Substitutions in a minibinder against an alphaproteobacterial lyase

The target is a lyase from Alphaproteobacteria, or possibly one domain of it: MSDRYEPTSDFLKLVRAEQAPLSGAEEAEENLRRLIALTADADRSNRDWAVLLLSQEEVDGPDIREALLRAASDEDEVVRAEAVLGLAGREPAIALPFVRQALAGQGVTPPMLEAAALCADPSLIEDLRVWAEPSDNPYIDKLAAEALRACEATTSPAG

The starting binder has 65 residues: RIRLKRFDGFLTLELPGGITLIFDEETKKLTVDSPEPVDEDEVLEILSSLFDDEDVREFIEEFER

In silico complex, binder last:
């Protein structure tokens, strides 16, 4: 069980359990620095968990965005997808090139489709129409259709 | 963070490692979307190890109904 489903870091287990606050508390700055450092850890399960936890937090800042940007080019596809989603939630323009590249590839994951919806950019429409076509994975098809609707809504500015 | 979602008749649980558990609420079928093959015993072990998560517990309760 030393694979990506279980971090080897006890600290990451505390963050997951919400026992290491990342904001609001006096120790939050140190905890955040430790979490950011783990996004570059040698162990991919620690990087995966650290990027996931960091990406999902509301806290934002230059150090956080730099860590997510580095992780968006990680060798591991799972780490990349979570990082791109975290960037999309913070500043879609930074995430957009990564989302565009992924949609042009051979496979997408739910986090990448969620990132596509957050980017809501018209440049994604053509590829999303392909992904939204019926396939043997209707969940992916419906996620792509939702992202497509978000991108199409942007081409009709709601004022 | 682990995410429990309901979307268009699916109940899904997004796990670490890029694993998504997809439960079709109409057919009662469970599908696993993962970048690498993972068997049912491995999925059960992952869920057991993450049982302290409220979203994991809710997914299991809905799946067992």
């Amino acid at each position: 069980m030393s694979d990506r489903y279980e971090p080897t870091s006890d600290f990451l287990k505390l963050v997951r359990a919400e026992q290491a606050p990342l904001s609001g508390a006096e120790e939050a700055e140190e905890n955040l620095r430790r979490l950011i450092a783990l996004t570059a850890d040698a162990d991919r399960s620690n990087r995966d968990w650290a990027v996931l936890l960091l990406s999902q937090e509301e806290v934002d800042g230059p150090d956080i965005r730099e860590a997510l940007l580095r992780a968006a080019s990680d060798e591991d596809e799972v780490v990349r997808a979570e990082a791109v989603l975290g960037l999309a939630g913070r500043e879609p323009a930074i995430a957009l090139p990564f989302v565009r590249q992924a949609l042009a590839g051979q496979g997408v994951t739910p986090p990448m489709l969620e990132a596509a919806a957050l980017c809501a950019d018209p440049s994604l429409i053509e590829d999303l129409r392909v992904w939204a076509e019926p396939s043997d994975n209707p969940y992916i098809d419906k996620l792509a259709a939702e992202a497509l609707r978000a991108c199409e809504a942007t081409t009709s500015p709601a004022g | 963070r682990i995410r429990l979602k309901r979307f268009d008749g699916f109940l899904t649980l997004e796990l670490p490692g890029g694993i998504t558990l997809i439960f079709d609420e109409e057919t009662k079928k469970l599908t696993v979307d993962s970048p690498e093959p993972v068997d049912e015993d491995e999925v059960l072990e992952i869920l057991s190890s993450l049982f302290d998560d409220e979203d994991v517990r809710e997914f299991i309760e809905e799946f067992e109904r």

All structures and outcomes here are computed rather than measured, so real binding may differ.

1. What do F10->W and E45->V do to the starting binder? The design ranks about the same, and neither substitution is kept. W10 lies against the target's P138, Y139 and K142 just as F10 does, while V45 gives up a faint touch on target M1. Elsewhere, gains at target E114 and Y139 accompany a lost hydrogen bond to K142.

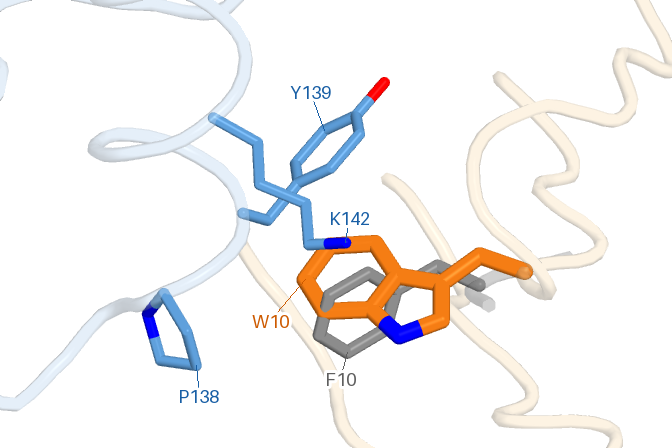
F10->W beside target P138, Y139 and K142, with the old side chain gray, the new one orange and target residues blue. Dashes in these pictures mark polar contacts in a single prediction; the text follows the consensus of the predictions, so the two can differ.

2. How does the binder fare with R1->E and K5->R? It ranks lower, and both are dropped. Originally, R1 forms a salt bridge with target E18 and K5 with target E114. The variant cannot be placed with confidence, so its contacts are unknown. Repulsion between binder E1 and target E18 is plausible, but K5->R may also contribute.

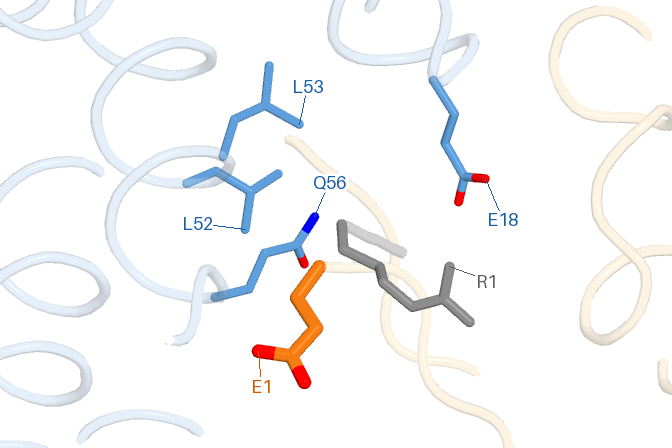
R1->E with target E18, L52, L53 and Q56.

3. What follows from L15->I and D33->F? The modelled interface improves, giving a new running best. On the binder's fourth strand, D33 only grazes the target, whereas F33 rests against target T109, P110 and I140. I15 just brushes target Y5. A ring probably suits that largely nonpolar patch better than a carboxylate, though neither substitution is tested alone.

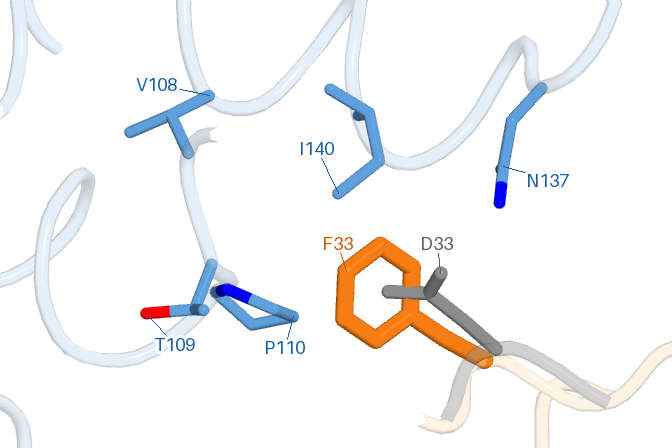
D33->F with target T109, P110, N137 and I140.

4. Does I46->L, in the binder's first helix, make a difference? The prediction is essentially unchanged, so I46 stays. Isoleucine sits against target Y5, while leucine makes no lasting contact. A new contact between binder T20 and target P110 may offset the loss.

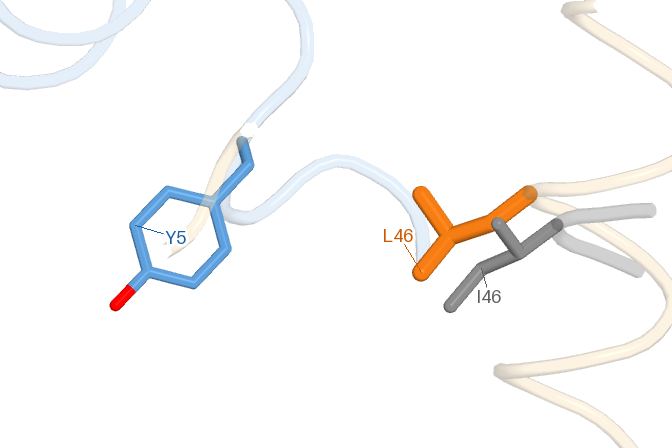
I46->L with target Y5.

5. What happens with D8->W and I15->K? The pair comes out behind in the prediction and is discarded. W8 still touches target K142 but cannot form the salt bridge that D8 makes, and K15 leans more fully on target Y5. The cost could lie in the lost charge pair, the bulky ring or a charge at the formerly nonpolar position 15.

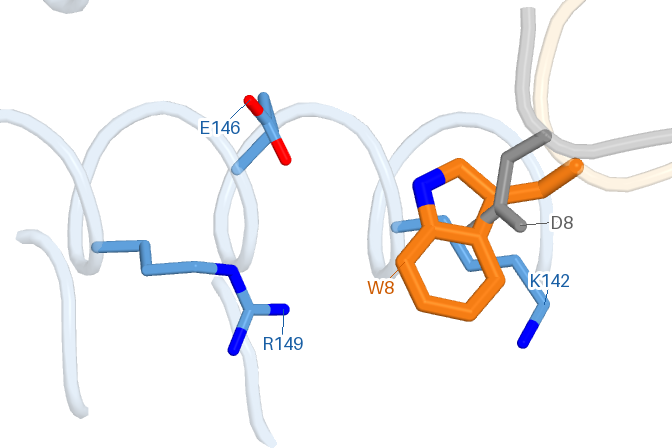
D8->W with target K142, E146 and R149.

6. What is the effect of F7->R, on the binder's first strand? The predicted effect is negative, and F7 is retained. Its ring nestles among target Y139, K142, L143 and E146. Arginine keeps the L143 contact and forms a salt bridge with E146, but leaves Y139 and K142. Broad aromatic packing appears to be worth more here than the charge pair.

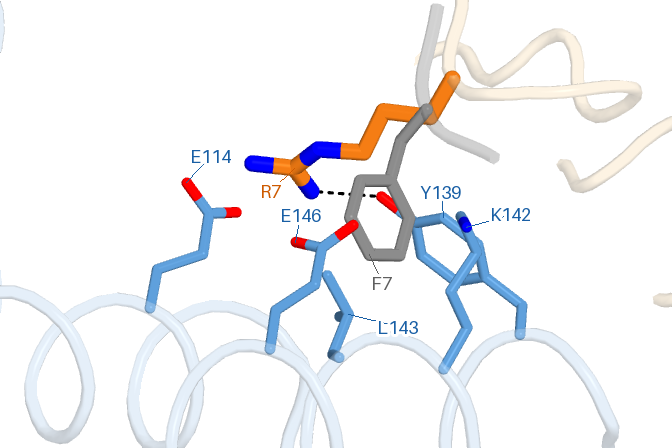
F7->R with target Y139, K142, L143 and E146.

7. How does E45->V do by itself? It finishes level with the running best and is not adopted. E45 now rests on target M1, and valine has no stable partner, which suggests that this contact contributes little.

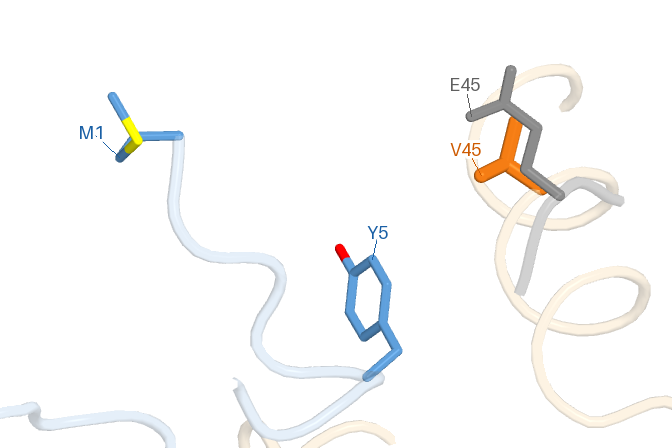
E45->V with target M1 and Y5.

8. Where do P16->Y and I46->Q leave the design? It ranks lower, so neither is carried forward. The binder's P16 fits against target W49 and L52; tyrosine keeps W49 but trades L52 for Y5. Q46 still contacts target Y5. Losing the proline's compact fit or putting a polar amide against an aromatic ring could each be responsible.

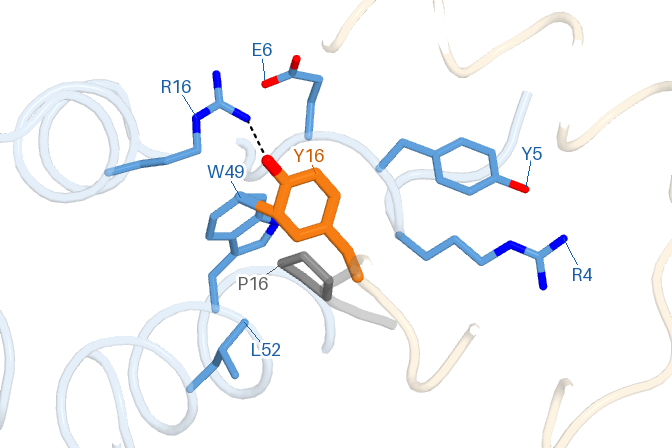
P16->Y with target Y5, W49 and L52.

9. What does the charge reversal E14->R bring? The design comes out ahead in the prediction and becomes the running best. E14, on the binder's second strand, sits near the like-charged target E114. Arginine forms salt bridges with target E82 and E114 and lies against P111. Turning repulsion into attraction at this acidic patch is the likely explanation.

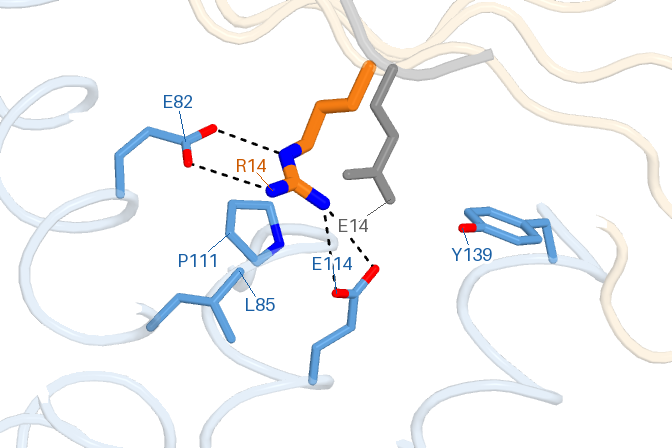
E14->R with target E82, P111 and E114.

10. What comes of I2->L with D24->N? The modelled interface deteriorates, and both are set aside. Either side chain at binder position 2 touches target W49, and position 24 has no persistent contact before or after. Binder R1 loses its backbone hydrogen bond to target Q56, perhaps because leucine's different branching shifts the loop.

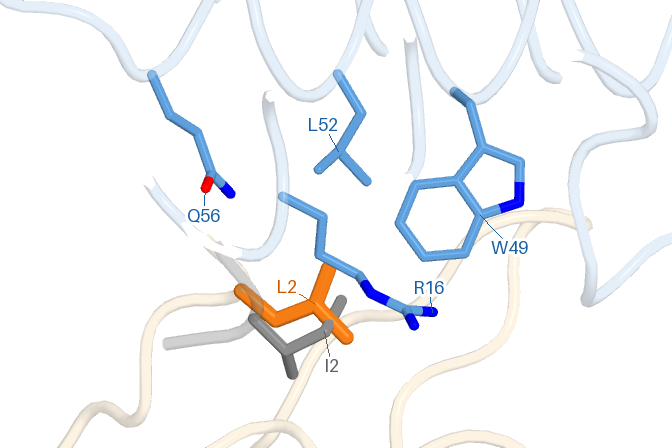
I2->L with target R16, W49, L52 and Q56.

11. Do L30->F and V38->I change the outcome? The ranking hardly moves, and the running best stands. Neither position, one on the binder's fourth strand and one in a loop, engages the target consistently before or after, which may be why both tolerate larger nonpolar side chains.

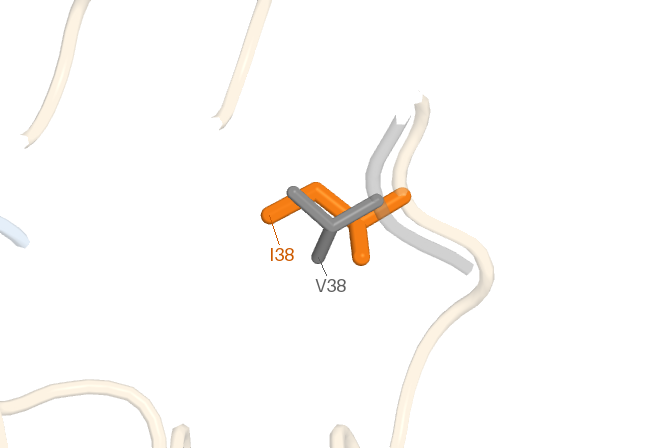
V38->I, with no target residue near enough to be drawn.

12. How do F33->H and D52->S play out? Their predicted effect is positive, and both join the running best. H33 keeps the ring contacts with target T109, P110 and I140. S52 hydrogen-bonds to target R16 in place of a salt bridge, which binder D53 now supplies, while binder L50 loses touch with that arginine. Binder E42 also pairs with target R4. The rearranged polar contacts may explain the gain, but neither substitution can be credited alone.

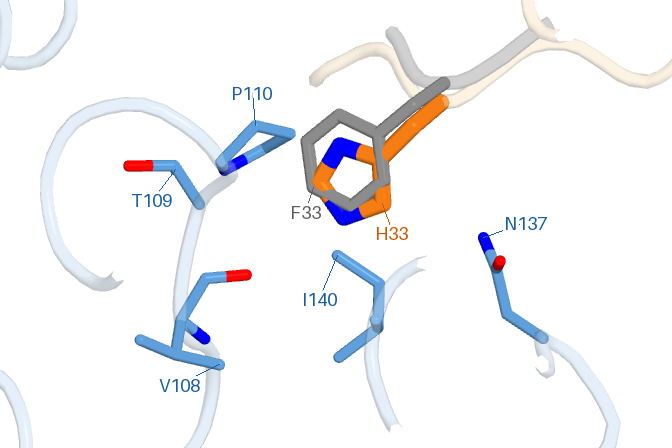
F33->H with target T109, P110 and I140.

13. What about R1->G together with D8->K? This design ranks higher and takes over as the running best. G1 gives up the salt bridge to target E18, keeps the backbone hydrogen bond to Q56 and adds a backbone-to-backbone one with target R16. Binder R3 gains a salt bridge to target E57. Glycine's flexibility may let the chain end settle closer. K8 touches target K142, as D8 does by this round, so the contacts leave its role unexplained.

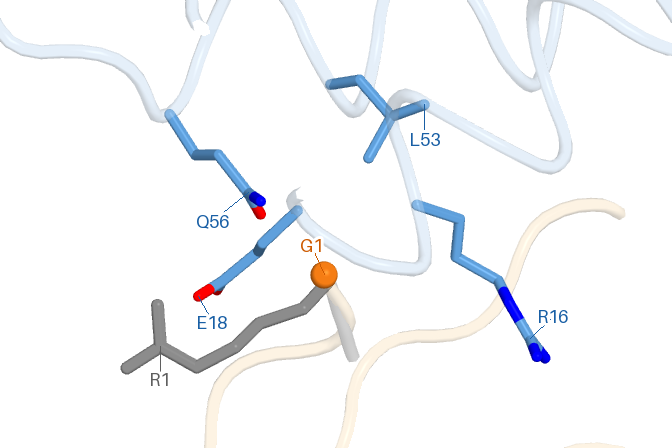
R1->G with target R16, E18, L53 and Q56.

14. What results from pairing I2->L with I46->M? The variant falls behind in the prediction and is not kept. L2 still meets target W49 and M46 still meets target Y5. However, binder L50 comes away from W49, and binder S52 loses its hydrogen bond to target R16. The altered shapes may disturb their neighbours.

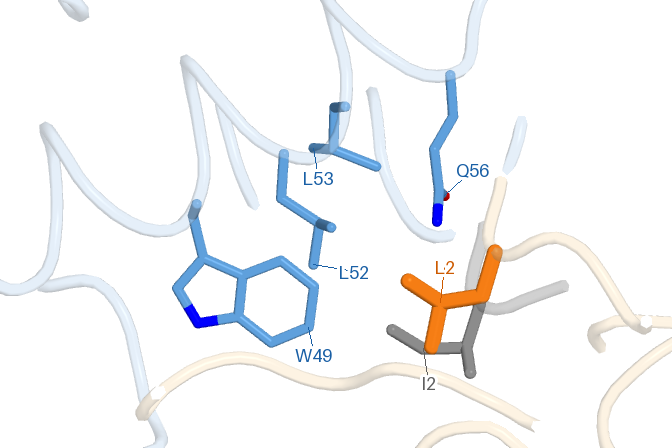
I2->L with target W49, L52, L53 and Q56.

15. And if I2->L is combined with H33->F? The predicted effect is negative, so I2 and H33 remain. Both positions keep their target partners, W49 for L2 and T109, P110 and I140 for F33. The hydrogen bond from binder S52 to target R16 again disappears, which may account for the result.

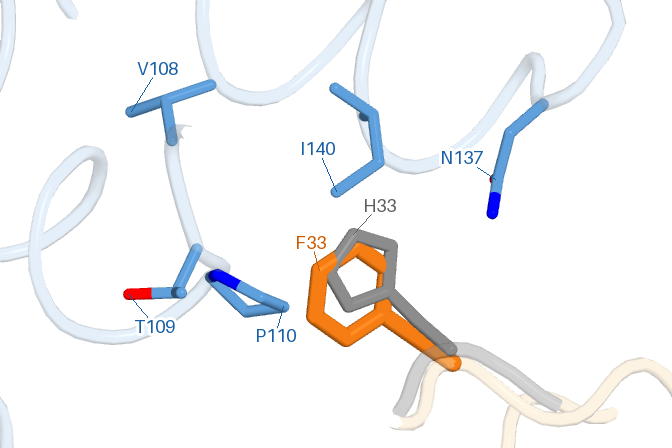
H33->F with target T109, P110 and I140.

16. How does I2->L perform alongside V38->I? The design ranks lower, leaving the running best in place. L2 contacts target W49, and I38 has no regular partner. Binder G1 gains a backbone hydrogen bond to target E18, but binder S52 lets go of target R16. Suspicion falls on leucine, the recurring substitution, although it is never tried alone.

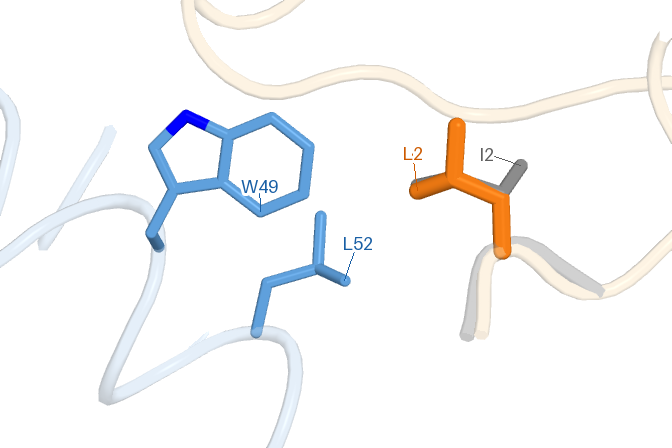
I2->L with target W49 and L52.

17. What does D53->G do in the binder's loop? The modelled interface deteriorates, and D53 stays. Aspartate only skims target R16 by now, and glycine only skims E18. Yet R16 loses its hydrogen bonds to binder G1 and S52, while new backbone bonds form to target Q56 and E57. D53 may help hold the arrangement around R16, through its charge or by limiting loop flexibility.

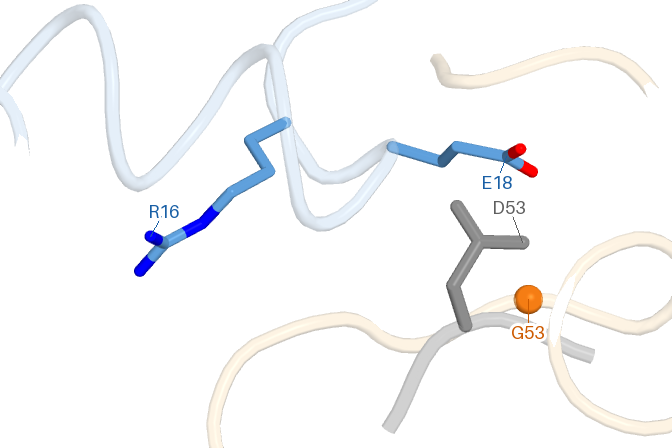
D53->G with target R16 and E18.

The overall best is the design from round 13, which ranks far higher than the start and has a confidently predicted interface. It carries R1->G, D8->K, E14->R, L15->I, D33->H and D52->S: GIRLKRFKGFLTLRIPGGITLIFDEETKKLTVHSPEPVDEDEVLEILSSLFSDEDVREFIEEFER

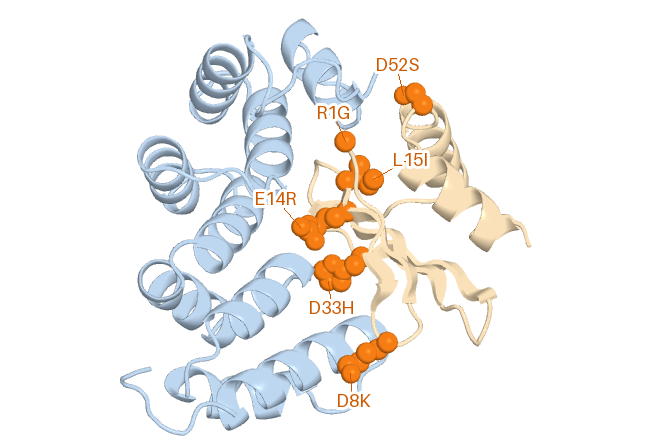
The final complex, with the target pale blue, the binder pale orange and side chains that differ from the start as orange spheres.

Against this target, the predictions favor a binder that covers exposed nonpolar side chains. Aromatic F7 and F10, supported by T12 and I22, cover the region around target Y139. Binder I2, P16 and L50 gather around target W49, and binder I46 meets target Y5. Binder position 33 suits a ring, histidine in the best design, against target T109, P110 and I140.

They also favor positive charge facing the target's acidic residues: binder R14 at E82 and E114, the only gain traced to a single substitution, along with K5 at E114 and R3 at E57. Small residues at binder positions 1 and 52 hydrogen-bond to target R16.

The predictions argue against an acid at binder position 14, arginine at 7 and glycine at 53. Less certainly, since they come only in pairs of substitutions, they disfavor glutamate at 1, leucine at 2, tryptophan at 8 and tyrosine at 16.